The site on this target, a HIT domain-containing protein from Bacillales, posed a problem of mixed chemistry. Exposed isoleucine, leucine, proline and phenylalanine side chains lay among acidic residues and arginines, so an antibody had to cover greasy patches without burying charges unpaired.

Target sequence: MSNCPFCHPHLDPSQRIIAENDTCYFLMHDREQDVLVGSGVIVPKQHRATTFELTPTEWSDTYTLLHDAKSFLEETYGPDGYTLGWNVGTASNQTVPHAHLHIIPRYADGPHAGKGLRHWLKRPE

Starting antibody Fv: VH: EVQLEESGPELVKPGASVKISCKASGYTRFFHQINWLRQKPGQGLEWIGWVASKKSFYNEKFKDKATLTADTSSSIVYMHLSSLTSDDNAVYFCTRDEIGIYKNYWGEGTLLTVSS VL: DILMTQTPLSLPVSLGDQASISCRSSQSLLDDGGTSYLEWYLQKPGQSPTLLIYKASNRASGVPDRFSGSGSGTDFTLKISRVEAEDLGVYYCFQNLQYPLTFGAGTKLEVK

All structures and binding outcomes here were computed, and none was measured in the lab. Binder residues are marked VH or VL and numbered sequentially along each chain, not by an antibody scheme; unmarked residues belong to the target.

The first mutant, VH Tyr27Trp + VH Asp97Leu, changed a CDR-H1 tyrosine that lay against Glu75 and a CDR-H3 aspartate that formed a salt bridge with Arg16. Compared with the starting design, it was predicted to reduce affinity sharply. It could not be placed reliably on the target, and the start remained the running best. Leaving Arg16 without its partner was a plausible cause, although the bulkier tryptophan may have contributed.

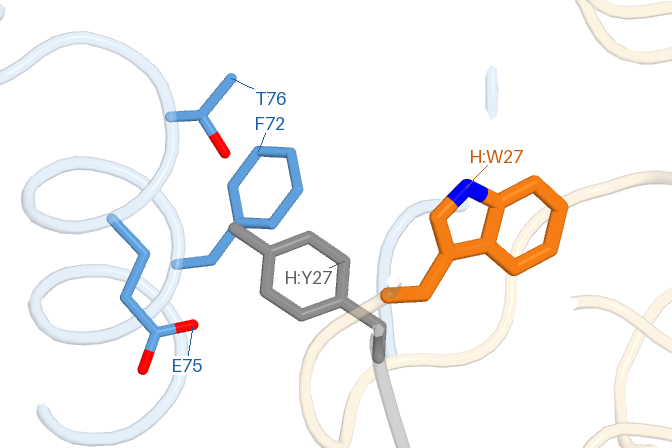
VH Tyr27Trp is shown near Phe72, Glu75 and Thr76, with the old side chain gray, the new one orange and target residues blue. In every panel, a dashed line is a polar contact in that particular model; the description keeps to bonds found in a majority of the models.

VL Asp32Ser + VL Tyr37Arg changed two CDR-L1 residues that only grazed Arg31, the tyrosine also skimming Ser14 and His29. Against the running best, the pair likely won on binding by a wide margin, and was carried forward. VL Ser32 hydrogen-bonded to Arg31, while VL Arg37 hydrogen-bonded to Ser14 and formed a salt bridge with Asp30, despite lying near the positive Arg16. Elsewhere, VH Gln33 gained a hydrogen bond to the Ile17 backbone and VH Arg29 lost its bridge to Asp68. Turning marginal contacts into specific polar ones probably helped, though neither change was tested alone.

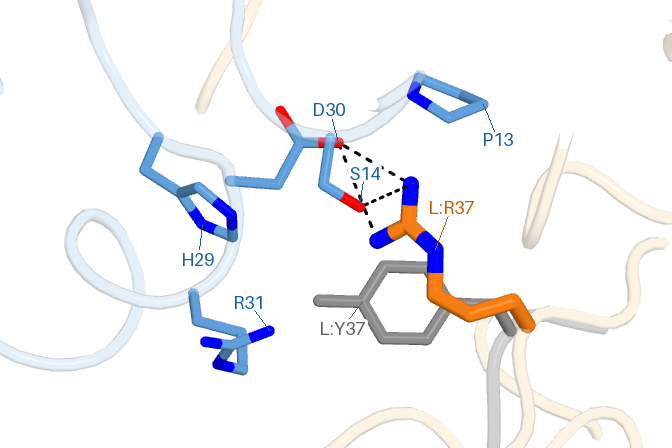
VL Tyr37Arg is shown with Ser14, His29, Asp30 and Arg31.

VH Thr28Leu + VH Lys55Leu replaced a threonine at the edge of Glu75 and a CDR-H2 lysine resting on His10 and Ile17. In the model, this binder engaged the target about as tightly as the running best, and it was not kept. VH Leu28 made no lasting contact; VH Leu55 retained His10 and hydrogen-bonded to Glu20 through its backbone. The added hydrophobic surface apparently found little to cover.

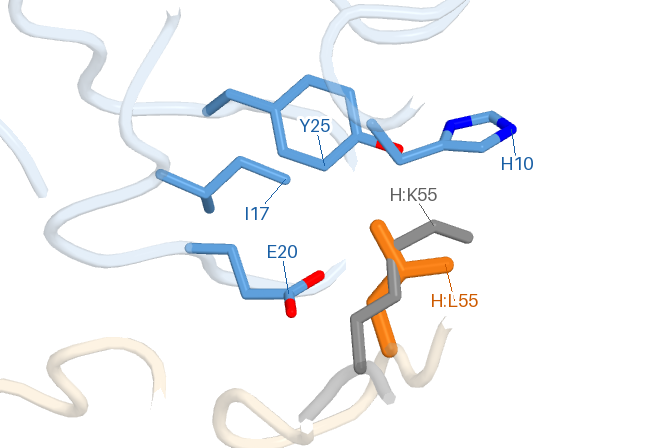
VH Lys55Leu is shown with His10, Ile17, Glu20 and Tyr25.

VH Trp50Met + VH Lys54Tyr + VL Tyr99Thr altered residues that touched, respectively, His10, Glu20 and Asn21, and the stretch from His10 to Pro13. With these included, the binder was expected to underperform the running best, and they were dropped. The binder shifted: VH Tyr54 reached His10 and Ile17, VH Met50 only brushed Pro13, and VL Thr99 lost steady contact. Removing two aromatic rings around His10 may have cost more than the new ring returned.

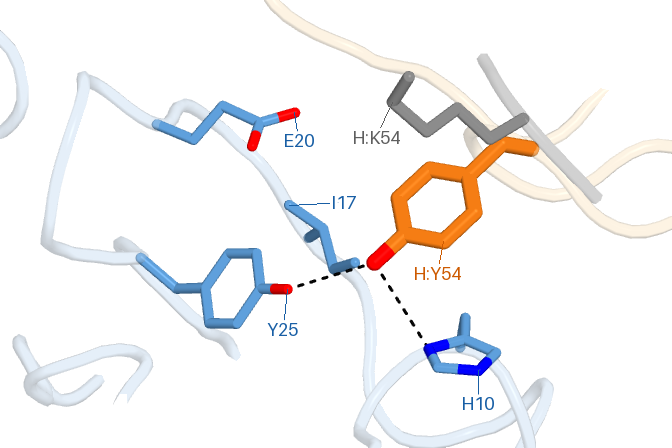
VH Lys54Tyr is shown with His10, Ile17 and Glu20, the old binder laid onto the new pose.

VH Asp97Glu + VL Asp31Leu + VL Leu101Lys changed the salt-bridge partners of Arg16 and Arg31, and a leucine against Pro13. The mutant behaved in the model as a severely compromised binder and was discarded. It had no dependable docked position, so contacts could not explain the loss. A longer acid might have fitted Arg16 poorly, and lysine would be an awkward neighbour for a nonpolar proline.

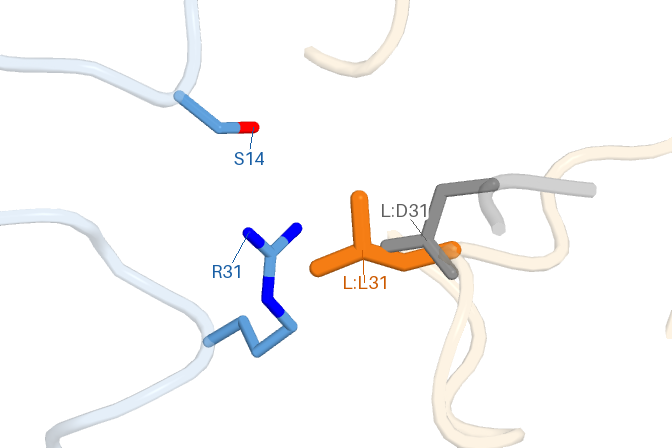
VL Asp31Leu is shown with Ser14 and Arg31.

VH Phe31Ile + VL Tyr99Ser replaced a ring that scarcely reached Ile18 and the CDR-L3 ring covering His10 to Pro13. Compared with the running best, it was predicted to reduce affinity greatly and was set aside. No trustworthy complex emerged. The tyrosine's broad contact made its loss the likelier cause.

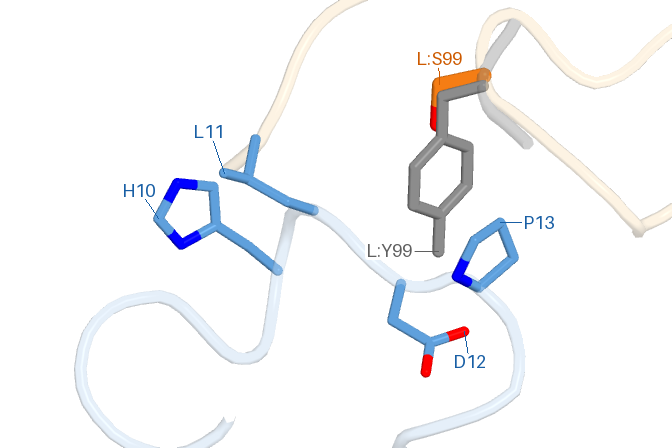
VL Tyr99Ser is shown with His10, Leu11, Asp12 and Pro13.

VL Leu101Ile changed only the leucine against Pro13. Against the running best, it likely lost on binding, so leucine stayed. The isoleucine held no steady contact, which suggested that moving the branch closer to the backbone spoiled the fit to the proline, even at equal size and similar hydrophobicity.

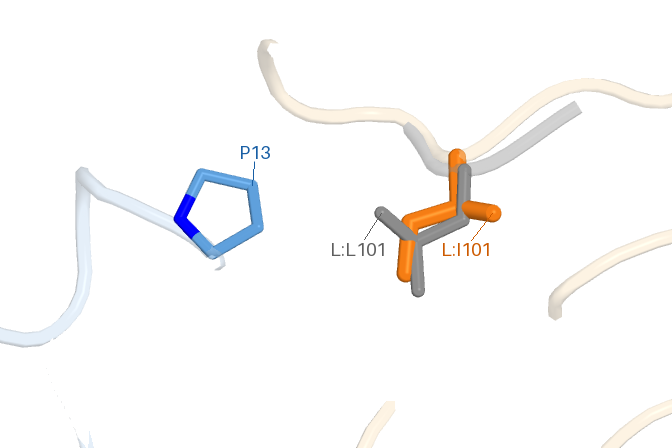
VL Leu101Ile is shown with Pro13.

VH His32Ser shortened a CDR-H1 residue that leaned on Ile18. The binder bearing it was predicted to engage the target more tightly than the running best, and took its place. VH Ser32 made a backbone-to-backbone hydrogen bond with Ile18, VH Phe31 settled against Ala19 and Asp68, and VH Arg29 regained its bridge to Asp68, although VH Phe30 and VH Tyr102 lost contacts. The smaller side chain probably let the loop approach the target's strand.

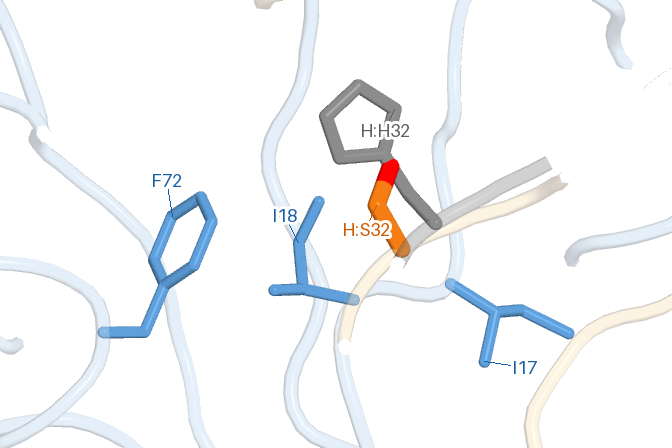
VH His32Ser is shown with Ile17, Ile18 and Phe72.

VH Gln33Met + VL Tyr99Leu changed the glutamine bonded to the Ile17 backbone and the tyrosine now on Leu11 and Pro13. With both included, the binder was expected to fall far short of the running best, and neither was kept. VL Leu99 still touched both residues, but VH Met33 merely lay against Arg16, and the VH Ser32 backbone bond to Ile18 disappeared. Methionine cannot reproduce an amide's hydrogen bonding, so a loosened hold on the strand was a reasonable explanation, without clearing the leucine.

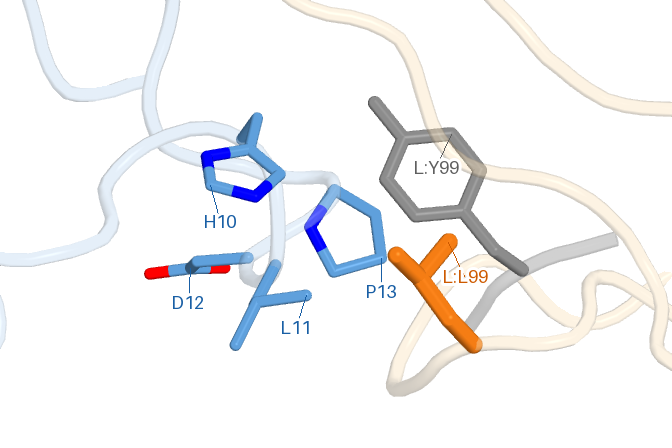
VL Tyr99Leu is shown with His10, Leu11, Asp12 and Pro13.

VH Phe31Val + VH Tyr102Ile + VL Tyr99Gln removed three rings: the first touched Ala19, Asp68 and Phe72, the second skimmed Asp30 and Asp34, and the third covered Leu11 and Pro13. The mutant was modelled as a much weaker binder and was dropped. Its placement was too uncertain to read contacts from, though lost aromatic packing was a plausible cause.

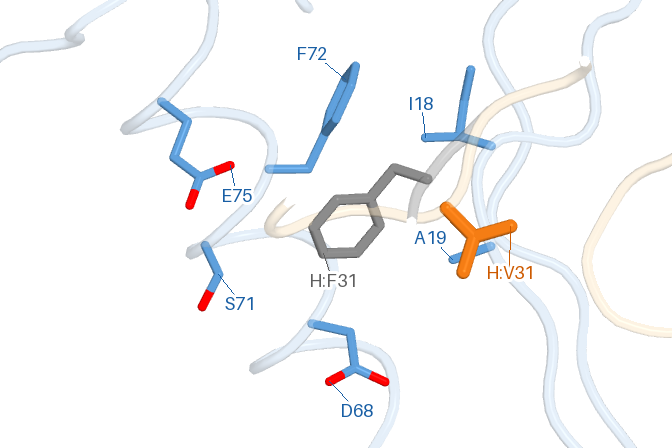
VH Phe31Val is shown with Ala19, Asp68 and Phe72, the mutant laid onto the earlier design's pose.

VH Lys55Thr + VH Glu98Asp + VH Tyr102Arg changed a lysine touching His10, Ile17 and, through its backbone, Glu20, a glutamate grazing Thr76, and the tyrosine skimming Asp30 and Asp34. Compared with the running best, it was predicted to enhance affinity, and all three changes were carried forward. VH Arg102 formed salt bridges with both aspartates, VH Thr55 added a side-chain hydrogen bond to Glu20, and VH Asp98 had no stable partner. VL Lys55 also gained a bridge to Asp30. Better pairing of the target's acids probably explained the gain, but the credit could not be divided.

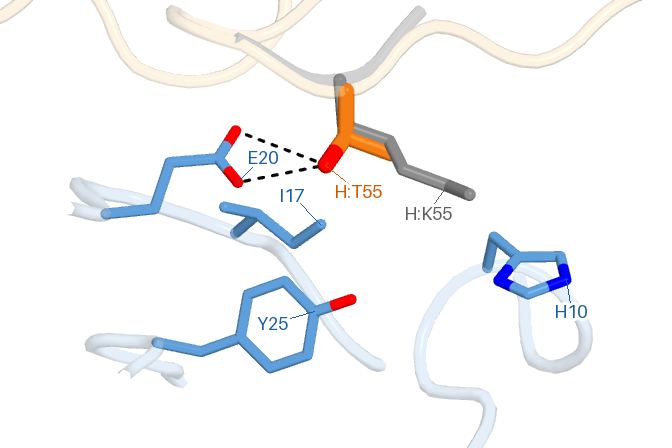
VH Lys55Thr is shown with His10, Ile17, Glu20 and Tyr25.

VH Ile99Thr + VL Asp31Thr altered an isoleucine nestled among Arg16, Met28, Asp30 and Gln33, and the aspartate paired with Arg31. Against the running best, it likely tied on binding and was not adopted. VH Thr99 kept Arg16 and Met28 and hydrogen-bonded to Asp30, which lost its bridge to VH Arg102; VL Thr31 made no steady contact. Either the Arg31 bridge mattered little or new contacts offset its loss.

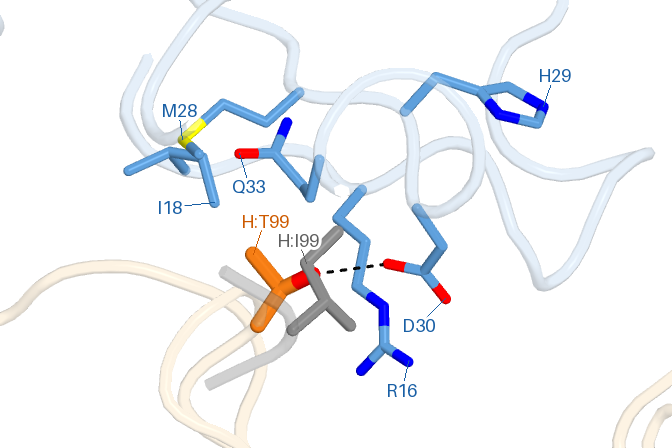
VH Ile99Thr is shown with Arg16, Met28, Asp30 and Gln33.

VH Phe57Leu replaced a CDR-H2 ring against His10. The modelled binder engaged the target about as tightly as the running best, which was retained. Leucine also reached His10, so this contact did not seem to need an aromatic ring.

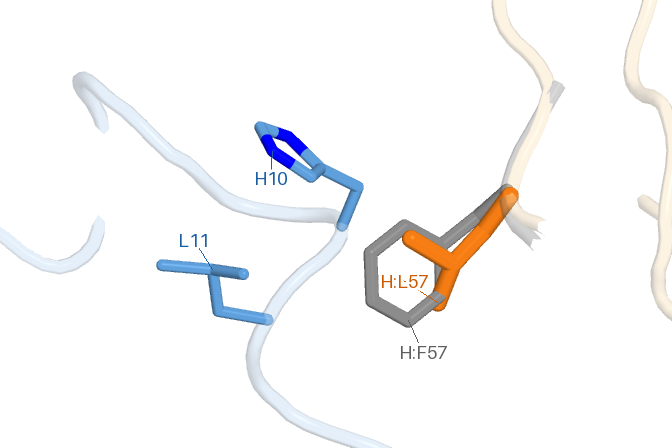
VH Phe57Leu is shown with His10 and Leu11.

VH Thr55Ser removed a methyl group from the residue touching Ile17 and bonded to Glu20. With it included, the binder was expected to track the running best closely, and threonine stayed. Serine preserved the hydrogen bonding to Glu20 but lost Ile17, suggesting that the methyl added little.

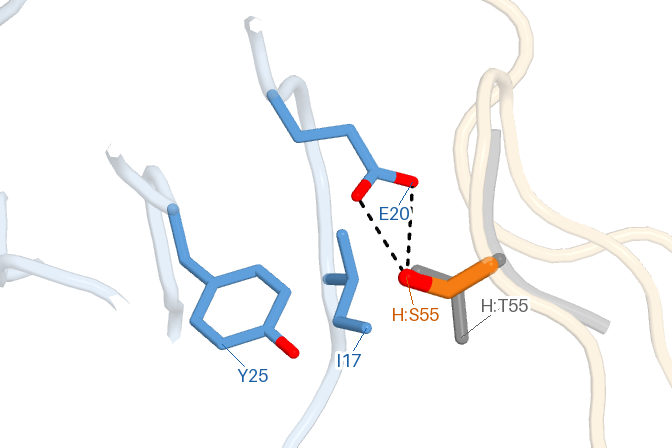
VH Thr55Ser is shown with Ile17, Glu20 and Tyr25.

VH Ser32Thr + VH Arg96Tyr + VH Ile101Tyr changed a serine by then simply resting on Ile18, an arginine just reaching Phe72, and an isoleucine against Thr76 and Tyr77. The mutant behaved in the model as roughly equivalent to the running best and was not kept. VH Thr32 touched Ile18 and bonded to it backbone to backbone, VH Tyr96 remained peripheral, and VH Tyr101 lay on Tyr77 and bonded to its backbone. The contacts did not explain why the added hydrogen bonds brought no gain.

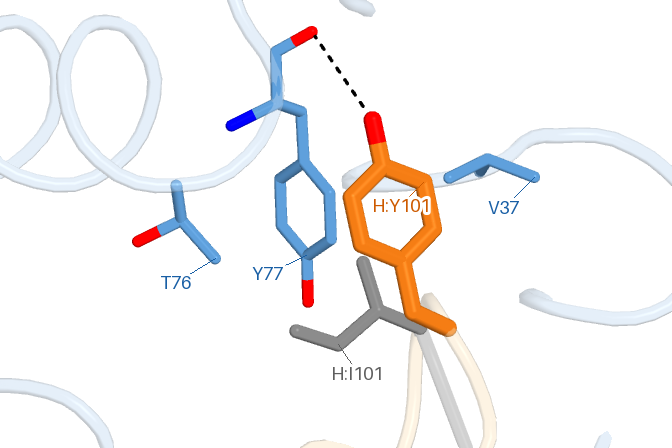
VH Ile101Tyr is shown with Val37, Thr76 and Tyr77.

VH Arg96His + VH Ile99Val + VL Leu97Phe changed that same arginine near Phe72, the isoleucine among Arg16, Met28, Asp30 and Gln33, and a leucine grazing Pro13. Compared with the running best, it was predicted to preserve affinity, and was not adopted. VH Val99 kept the isoleucine's neighbours, VH His96 had no steady contact, and VL Phe97 stayed marginal. A conservative change and two peripheral ones apparently disturbed little.

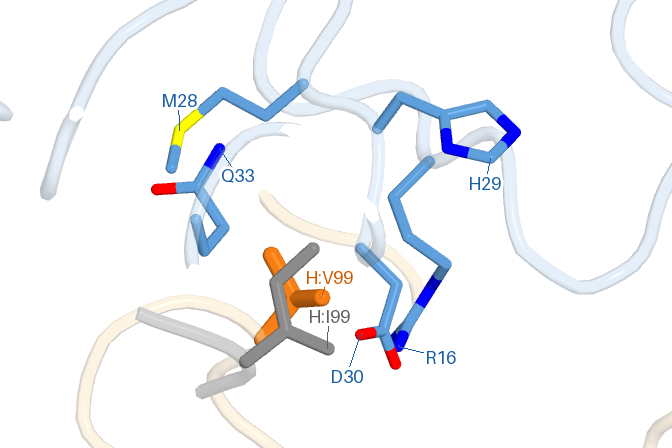
VH Ile99Val is shown with Arg16, Met28, Asp30 and Gln33.

The best design overall carried VH His32Ser + VH Lys55Thr + VH Glu98Asp + VH Tyr102Arg + VL Asp32Ser + VL Tyr37Arg. It was predicted to bind far better than the start, with a confidently modelled interface.

Final sequence: VH: EVQLEESGPELVKPGASVKISCKASGYTRFFSQINWLRQKPGQGLEWIGWVASKTSFYNEKFKDKATLTADTSSSIVYMHLSSLTSDDNAVYFCTRDDIGIRKNYWGEGTLLTVSS VL: DILMTQTPLSLPVSLGDQASISCRSSQSLLDSGGTSRLEWYLQKPGQSPTLLIYKASNRASGVPDRFSGSGSGTDFTLKISRVEAEDLGVYYCFQNLQYPLTFGAGTKLEVK

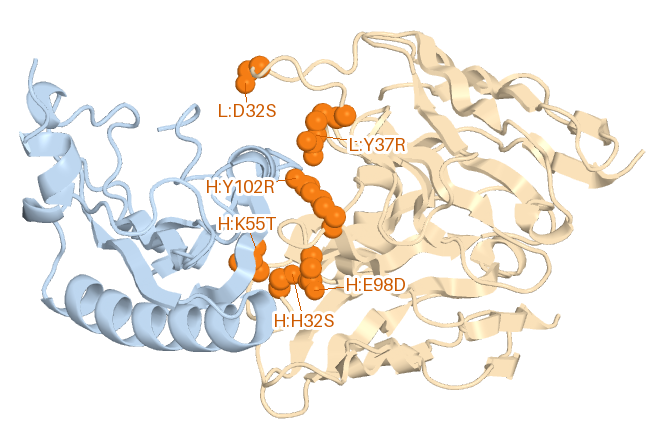
The whole final complex is shown with the target pale blue, the binder pale orange and side chains that differ from the start as orange spheres.

The predictions favored positive side chains facing Asp30 and Asp34, supplied by VL Arg37, VL Lys55 and VH Arg102, with VH Arg29 opposite Asp68 and VH Asp97 opposite Arg16. Along the strand from Ile17 to Glu20, they favored close hydrogen bonding: a small residue at VH 32, glutamine at VH 33, and threonine or serine at VH 55. The patch from His10 to Pro13 was best covered by VH Trp50, VL Tyr99 and VL Leu101, whereas VH 57, 96, 99 and 101 tolerated the alternatives tried.

The predictions argued against isoleucine at VL 101, and against replacing VH Asp97, VH Gln33 or VL Tyr99. Every mutant that altered one of those last three lost predicted affinity, but always alongside other changes, so their individual importance remained an inference.